The starting design was an antibody Fv that sat against the strands of the penicillinase repressor from Bombilactobacillus, with its long CDR-H3 reaching toward the neighbouring helices.

Target sequence: MKRLTRRETDIMHVLWNATEALSARDIAQANPEISQNTIQSLIKKLLDENFIKVDGFKSTGTIYTRKFVPNISEQEYFFTTVSKKSFQKYLTAFITDNNNARELQDLKTKVNKRLKELQ

Starting design: VH: QVQLVQSGGGLVQPGGSLRVSCAASGFTFTNYLMDWVRQAPGKGFEWVGRSIGPNDDTTTEYAASVRGRFTISRHTSEDLLYLELNTVKTEDTAVYFCARIPDPPDDEEDIVAYLDIWGQGTMVTVSS VL: DIQMTQSPSSVSASVGDRVIITCRASQGISNYLAWYQQKPGRAPRLLIYDASSLQSGVPSRFSGRGSGTEFTLTINSLQPEDFATYYCQQANNKSLTFGGGTKVEIK

Here is the predicted structure of the unmutated complex.
């Protein structure tokens, strides 16, 4: 899995947070700092690399426009770019340096629930 | 390599039924609008219909000459496009082509129904 | 439906000739016009889209012009592989229509 550029990540965040498939125009409106031509170029790269897919078409009379959805979840992308070893290291640091007892108790509850499921 | 490979076809009696298949390869099939177009022997082309959606329950459009008799469908897990010809007439005798409508140019959003990749064609003959 | 009238229906030409094919729409279609080449027993090949844009892999001796109702395909310096039938197609509405074709034959 290739690492996304900053601009590609900005587009993916718009799509990951959307409740419906978005057109290139919708994506551009959510990223006004990026030109329309650049949006189209980035969408092509994301399609070619299978980060996004077409999930329907918007018809405006005789013309169609594509609508896009993520093909990979934000969580799936995170775990393709961060090794299991690195993640465990960060998780350990998060726990060790965390002074929020409620947050730690919530994590403990989730771990225990998962351990019970594996029995 | 991007290609469309067709199968099916042949001889059918008037009032009968027949299916033509179109297999896509070398591109992400579900990202594209797909058309059926036919060419009667020695004649020009007539548009038959369009599969619009990316899934098996796709919206379709039909030419008036075939509406209610022909059905376009997809089997997206196998990258297959189908044309089912029902209640056929002698006027339906033609070579049937599947074709792809391409993505818009890089700096455009709008899809215009040009046909950039065509299958090799499948002859359907309706004869008593 | 938008009616597409193509002329001439056939032309006899020699290698090296300039060939001009005309397509007329029954109503305005902006620049939503394509040109196709078809050889006998073969599927068509897209040559020109958006009236004047050359499809990838198509030789530059092919060119298209026009907008509205009148369009032309020009073949500069005809080559042996260009003997074929040519069709225009409008894409101004969902119901595509094609011209009747122009057969380019060897003289």
């Amino acid at each position: 899995m290739k690492r996304l550029t900053r601009r590609e990540t900005d587009i993916m965040h718009v799509l990951w947070n959307a409740t419906e498939a978005l057109s290139a125009r919708d994506i551009a409106q959510a990223n006004p700092e990026i030109s329309q031509n650049t949006i189209q170029s980035l969408i092509k790269k994301l399609l070619d690399e299978n980060f996004i897919k077409v999930d329907g078409f918007k018809s405006t009379g005789t013309i169609y426009t594509r609508k896009f959805v993520p093909n990979i979840s934000e969580q799936e992308y995170f775990f393709t770019t961060v090794s299991k070893k690195s993640f465990q290291k960060y998780l350990t640091a998060f726990i060790t340096d965390n002074n929020n007892a409620r947050e730690l108790q919530d994590l403990k509850t989730k771990v225990n629930k998962r351990l019970k499921e594996l029995q | 390599q991007v290609q469309l490979v067709q199968s099916g076809g042949g001889l059918v009696q008037p009032g009968g039924s027949l299916r033509v298949s179109c297999a896509a390869s070398g591109f992400t099939f579900t990202n594209y609008l797909m058309d059926w177009v036919r060419q009667a022997p020695g004649k020009g082309f007539e548009w038959v219909g369009r599969s619009i959606g990316p899934n098996d329950d796709t919206t379709t459009e039909y030419a008036a000459s075939v509406r209610g008799r022909f059905t376009i469908s997809r089997h997206t897990s196998e990258d297959l496009l189908y044309l089912e010809l029902n209640t056929v007439k002698t006027e339906d005798t033609a070579v049937y082509f599947c074709a792809r409508i391409p993505d818009p140019p890089d700096d455009e959003e709008d899809i215009v129904a040009y046909l950039d990749i065509w299958g090799q064609g499948t002859m359907v003959t309706v004869s008593s | 439906d938008i009616q597409m009238t193509q002329s001439p229906s056939s032309v006899s030409a020699s290698v090296g000739d300039r060939v001009i094919i005309t397509c007329r729409a029954s109503q305005g279609i902006s620049n939503y016009l394509a040109w196709y080449q078809q050889k006998p027993g073969r599927a068509p090949r897209l040559l020109i889209y958006d009236a004047s844009s050359l499809q990838s892999g198509v030789p530059s001796r092919f060119s298209g012009r026009g907008s509205g109702t009148e369009f032309t395909l020009t073949i500069n310096s005809l080559q042996p592989e260009d003997f074929a039938t040519y069709y225009c197609q409008q894409a101004n509405n969902k119901s595509l229509t094609f011209g009747g074709g122009t057969k380019v034959e060897i003289k």

Every structure and outcome here was computed, and nothing was measured. Residues are numbered sequentially along each chain, with binder residues marked VH or VL.

At the centre, VH I111 formed a backbone-to-backbone hydrogen bond with target Y64 and lay against target F57, Y64 and R66. VH L33 and I52 leaned on the same aromatic rings. Salt bridges joined VH D103 to target R66 and VH E109 to target R25, while VL met the target around T62 and I63.

## Variant 1: VH R50L + VL Y32G

VH R50L + VL Y32G was predicted to bind worse than the start, which remained the working design. The leucine in CDR-H2 still rested on target Y64, but the glycine in CDR-L1 gave up the tyrosine's contact with target I63. Polar contacts were both gained and lost elsewhere, and neither edit could be singled out.

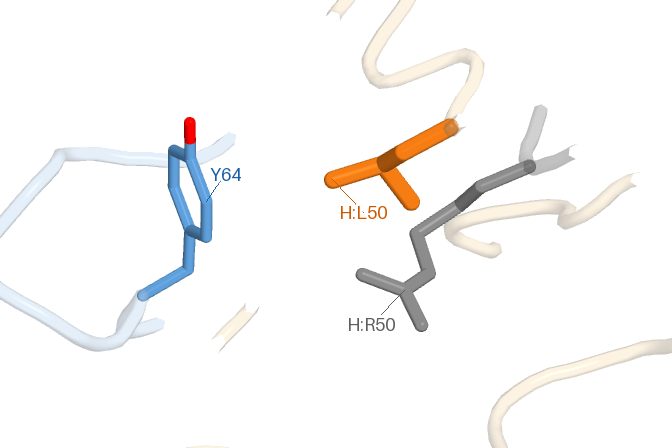
VH R50L beside target Y64, with the old side chain in gray, the new one in orange and the target in blue. Here and below, any dashes link polar atoms that lie close in one sampled model; the description keeps to bonds found in a majority of the models.

## Variant 2: VL N93S

VL N93S left predicted binding about the same and was not kept. Asparagine and serine alike only grazed target T62, so this CDR-L3 edit exchanged small polar side chains at the fringe of the interface.

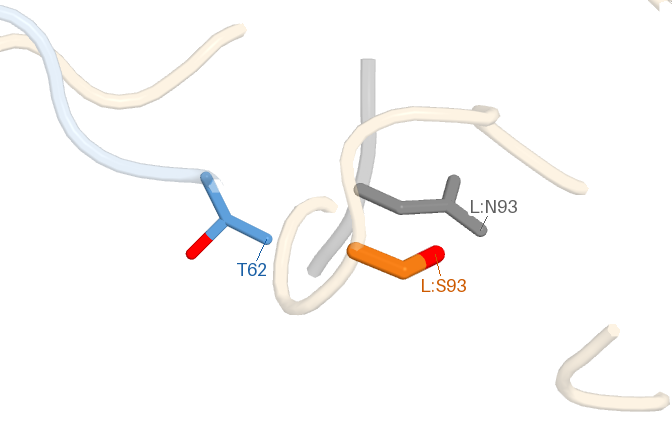
VL N93S near target T62.

## Variant 3: VH I52Y + VH P104R

VH I52Y + VH P104R heavily underperformed the working design in silico. The isoleucine had lain against target F57 and Y64, and the proline against target R66, but the variant could not be placed reliably. Crowding by tyrosine and repulsion between arginines were both plausible causes.

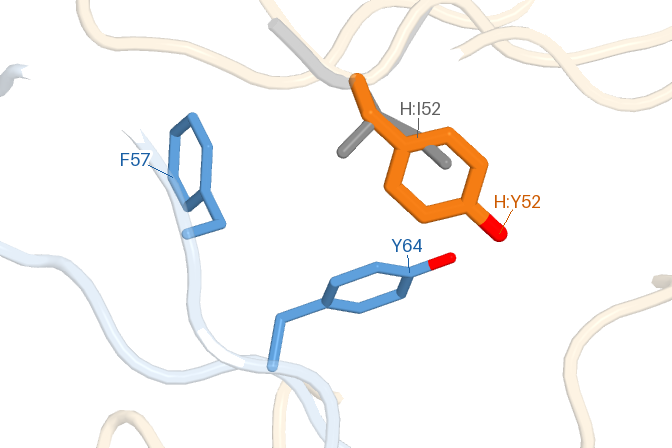
VH I52Y with target F57 and Y64, the variant laid onto the earlier design's pose.

## Variant 4: VH L33K + VH V112Y

With VH L33K + VH V112Y, predicted binding was far worse. The CDR-H1 leucine had covered target F57 and Y64, whereas the valine only brushed target I63. No dependable pose emerged. Burying a lysine charge may have been costly, although the bulkier tyrosine could also have interfered.

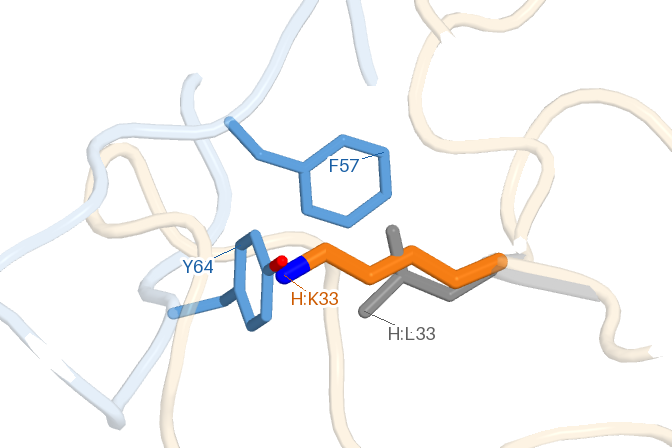
VH L33K with target F57 and Y64, the variant superimposed on the earlier design's pose.

## Variant 5: VH P104W

The single edit VH P104W was predicted to bind worse. Proline had nestled against target R66, and with tryptophan the binding geometry became uncertain. Proline is compact and restricts the backbone, so the edit may have loosened CDR-H3 or overfilled the site.

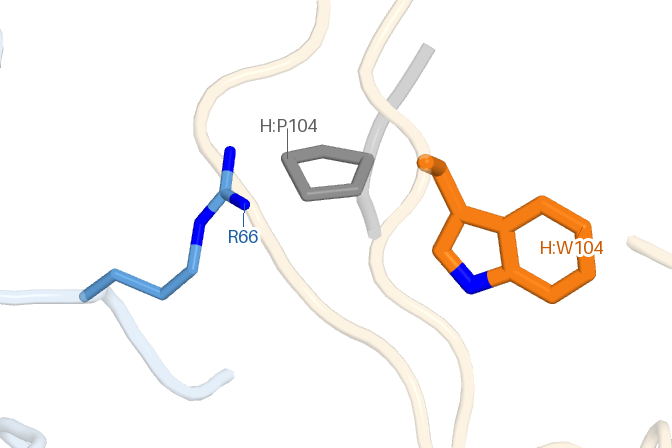
VH P104W beside target R66.

## Variant 6: VH R50Y + VH D107P

VH R50Y + VH D107P underperformed in silico by a wide margin. The arginine had contacted target Y64, while the aspartate scarcely reached target N37. Proline might have distorted CDR-H3, or tyrosine might have fitted poorly, but without a trustworthy pose the cause stayed open.

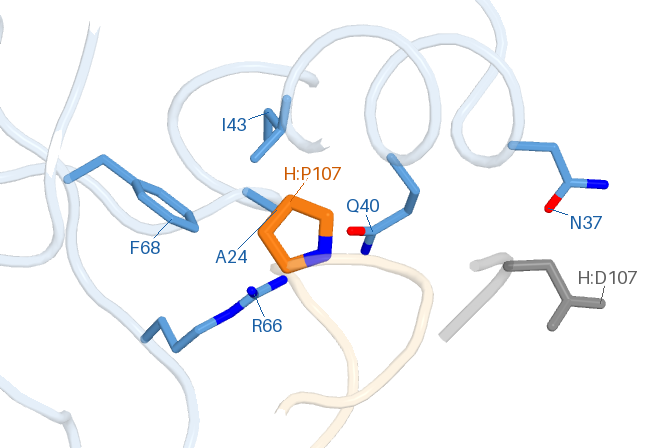
VH D107P with target A24, N37, Q40, I43, R66 and F68, the variant laid onto the earlier design's pose.

## Variant 7: VH E108K + VH I111F

VH E108K + VH I111F was predicted to bind better and became the working design. Phenylalanine preserved the isoleucine's contacts, including the backbone bond to target Y64, and also reached target T65. Lysine, like glutamate before it, only skimmed target Q40.

Elsewhere, hydrogen bonds appeared from VH N55 to target D55 and from VH E109 to target Q36, while VH R50 and I52 drew away from target Y64. An aromatic ring plausibly filled the central patch better, although the charge reversal may also have contributed.

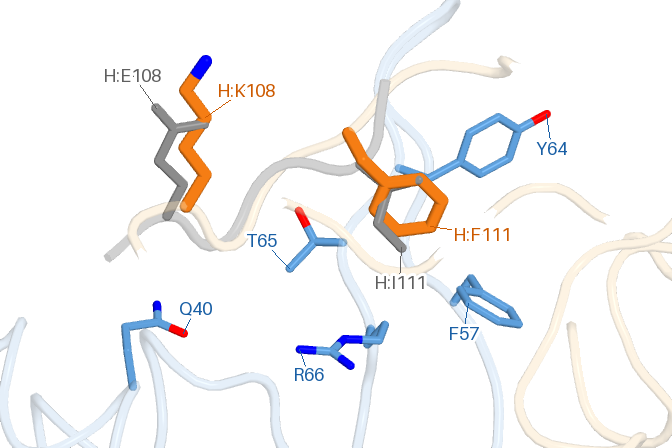
VH E108K + VH I111F with target Q40, F57, Y64, T65 and R66.

## Variant 8: VL K94S

VL K94S performed about as well in silico as the new working design and was not retained. The lysine's packing against target G61 gave way to a backbone hydrogen bond with the same residue, apparently an even trade.

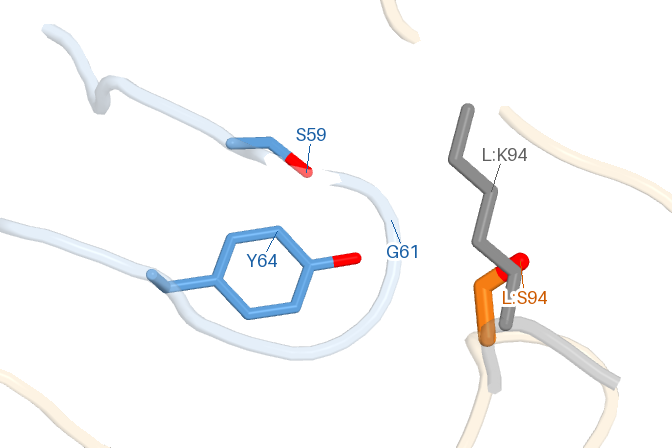
VL K94S near target S59, G61 and Y64.

## Variant 9: VH D103L + VH F111Y

VH D103L + VH F111Y was predicted to bind far worse. Leucine removed the charge that had paired with target R66, and tyrosine added a hydroxyl to the ring seated against target F57 and Y64. A lost salt bridge or a buried polar group could each have been responsible, but the modelled complex was too uncertain to tell.

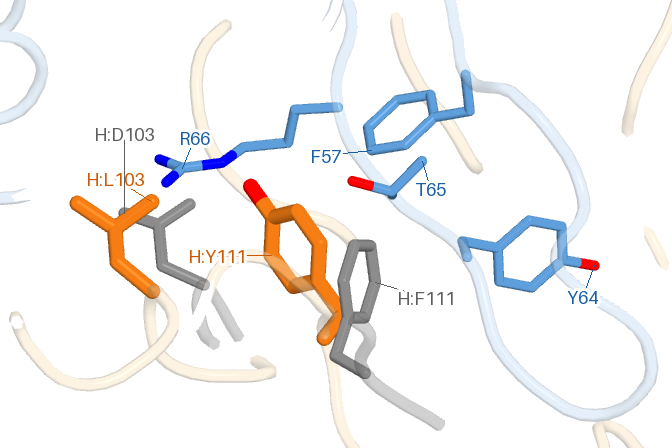
VH D103L + VH F111Y with target F57, Y64, T65 and R66.

## Variant 10: VH G53N + VL N93S

VH G53N + VL N93S outperformed the working design in silico, and both edits were carried forward. The CDR-H2 asparagine lightly touched target G56, where glycine had made no lasting contact, and the serine stayed marginal to target T62.

Since VL N93S alone had been neutral in variant 2, VH G53N was the likelier contributor. The contacts did not explain the gain, as VH N55 and VL N92 actually lost hydrogen bonds to the target.

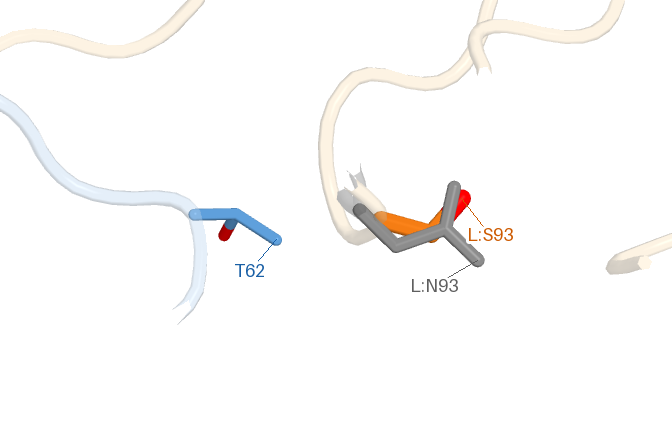
VL N93S beside target T62.

## Variant 11: VH D110S

VH D110S made little difference to predicted binding, and the working design kept aspartate. By this stage the aspartate formed a salt bridge with target R25, lay against target I63 and hydrogen-bonded to target T65. Serine made only glancing contacts, and VH E109 also lost its bonds to target Q36 and Q40. These interactions seemed to bring little net benefit, perhaps because water can satisfy the same polar groups.

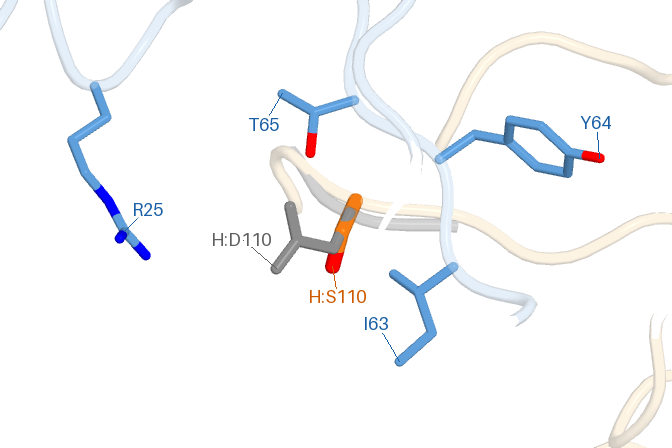
VH D110S with target R25, I63, Y64 and T65.

## Variant 12: VH I52Y + VH F111W

Predicted binding became far worse with VH I52Y + VH F111W. Tyrosine maintained the contacts with target F57 and Y64 and added a hydrogen bond to the latter. Tryptophan kept the backbone bond and the contact with target R66, but no longer packed against target F57, Y64 or T65. That suggested an oversized ring, though VH I52Y had also been part of variant 3 and could not be cleared.

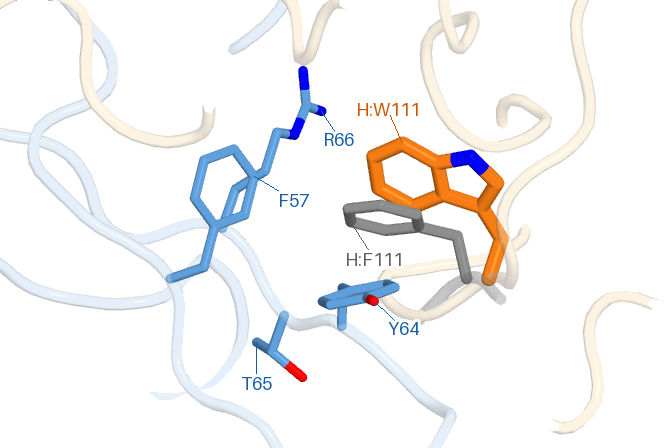
VH F111W with target F57, Y64, T65 and R66.

## Variant 13: VH D110Q

VH D110Q roughly matched the working design in silico and was not adopted. Glutamine rested against target I63 and T65 without the aspartate's salt bridge to target R25. VH E109 lost some contacts but kept its own bridge to that arginine. Again, the charge at VH position 110 appeared dispensable.

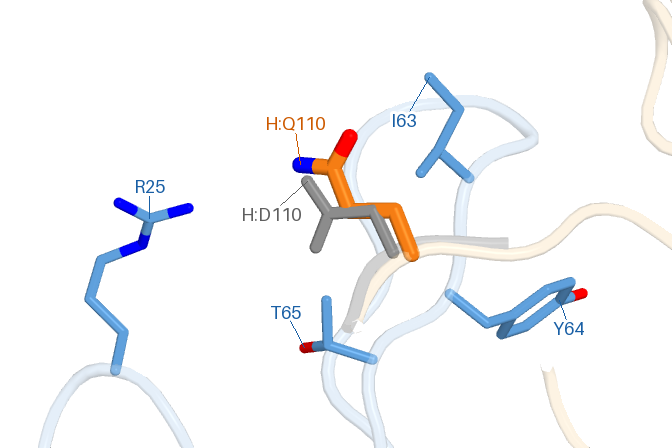
VH D110Q with target R25, I63, Y64 and T65.

## Variant 14: VH L33V + VH E109D

VH L33V + VH E109D underperformed in silico. Valine still reached target F57 but lost Y64. Aspartate retained only the contact with target A24, surrendering the glutamate's bonds to target R25, Q36 and Q40, and VH D110 lost its salt bridge too. Both edits preserved chemistry while shortening a side chain, which suggested that reach mattered at one or both sites.

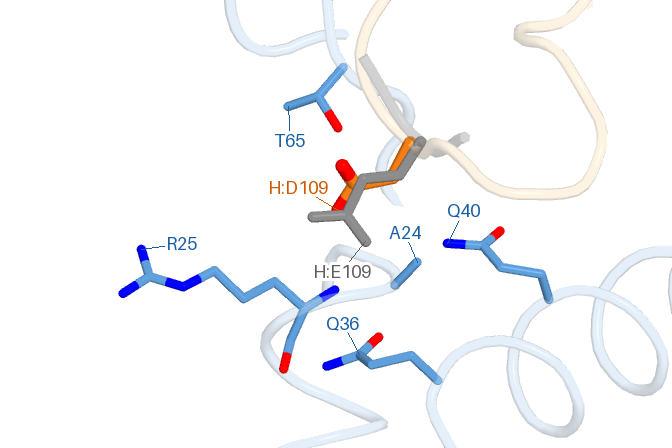
VH E109D with target A24, R25, Q36, Q40 and T65.

## Variant 15: VH L33D + VH P104I

The variant carrying VH L33D + VH P104I was predicted to bind far worse. It put a carboxylate where leucine had met target F57 and Y64, and replaced the proline beside target R66. Its placement was unreliable, but the outcome was consistent with the earlier variants that charged VH position 33 or removed this proline.

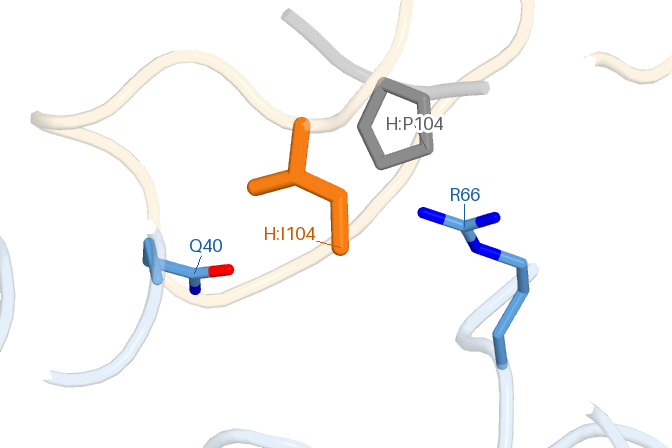
VH P104I near target Q40 and R66.

## Variant 16: VH D110I

VH D110I alone greatly underperformed the working design in silico. Isoleucine stayed against target I63 but lost the polar links to target R25 and T65. Unlike serine or glutamine, it also cost the neighbouring VH E109 its salt bridge to target R25. The branched, hydrophobic side chain may have shifted the loop enough to leave that arginine unpaired.

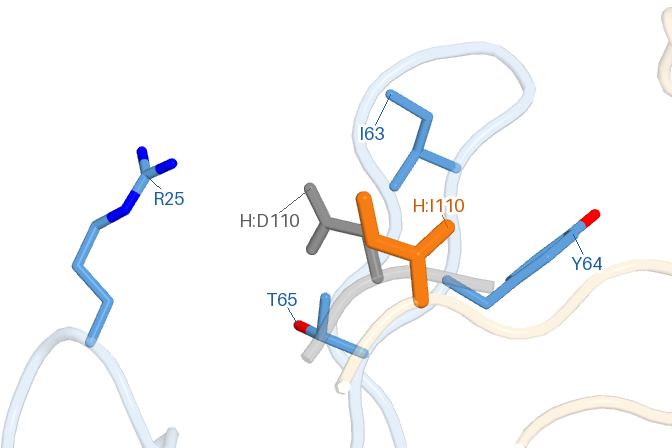
VH D110I with target R25, I63, Y64 and T65.

## Variant 17: VH N31Y

VH N31Y was predicted to bind better and entered the working design. The CDR-H1 asparagine had touched target V54 and hydrogen-bonded to its backbone. Tyrosine gave up that bond but spread across target K53 and V54. Broader packing along this strand probably outweighed the lost hydrogen bond.

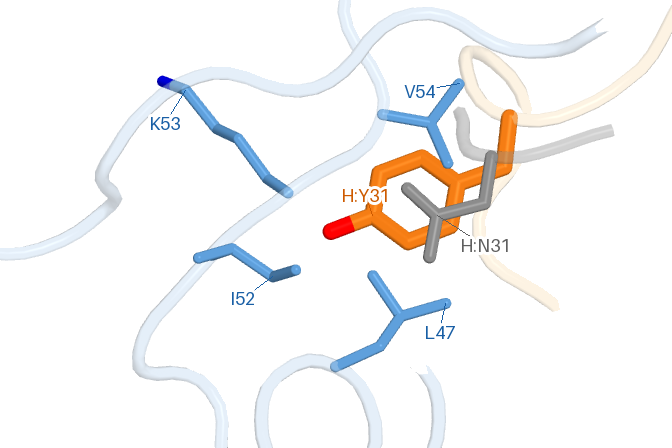
VH N31Y with target L47, I52, K53 and V54.

## The final design and the target's preferences

The best design combined VH N31Y + VH G53N + VH E108K + VH I111F + VL N93S and was predicted to bind far better than the start. Its interface, modelled with moderate confidence, also included a hydrogen bond from VH N53 to the backbone of target F57 and a salt bridge from VH D106 to target K44.

Final design: VH: QVQLVQSGGGLVQPGGSLRVSCAASGFTFTYYLMDWVRQAPGKGFEWVGRSINPNDDTTTEYAASVRGRFTISRHTSEDLLYLELNTVKTEDTAVYFCARIPDPPDDKEDFVAYLDIWGQGTMVTVSS VL: DIQMTQSPSSVSASVGDRVIITCRASQGISNYLAWYQQKPGRAPRLLIYDASSLQSGVPSRFSGRGSGTEFTLTINSLQPEDFATYYCQQANSKSLTFGGGTKVEIK

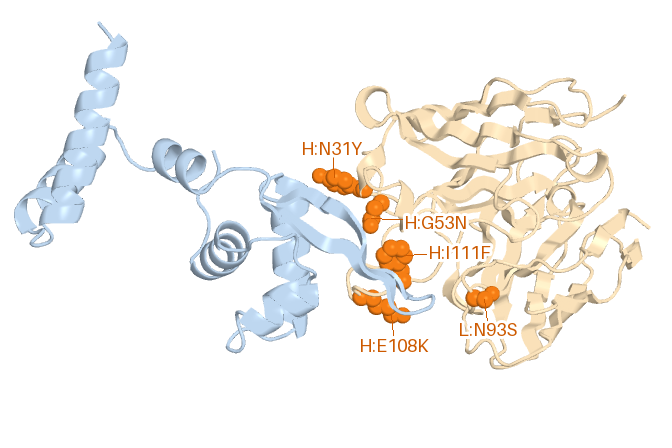
The whole final complex, with the target in pale blue, the binder in pale orange and side chains that differ from the start as orange spheres.

The predictions favored a closely fitted hydrophobic centre over target F57 and Y64, made of phenylalanine at VH 111, backbone-bonded to the target strand, with leucine at VH 33 and isoleucine at VH 52. Around it they favored acidic partners for the target's arginines: the long VH E109 for target R25, and VH D103, beside the compact VH P104, for target R66. Tyrosine at VH 31 suited target K53 and V54, and asparagine at VH 53 probably helped. VH 110 accepted each polar side chain tried, and VL 93 and 94 tolerated serine.

The clearest edits to avoid were tryptophan at VH 104 and isoleucine at VH 110. On the weaker evidence of paired edits, the predictions also disfavored a charge at VH 33, tyrosine at VH 52, anything larger than phenylalanine at VH 111, replacement of VH R50 or D103, and shortening of VH L33 or E109.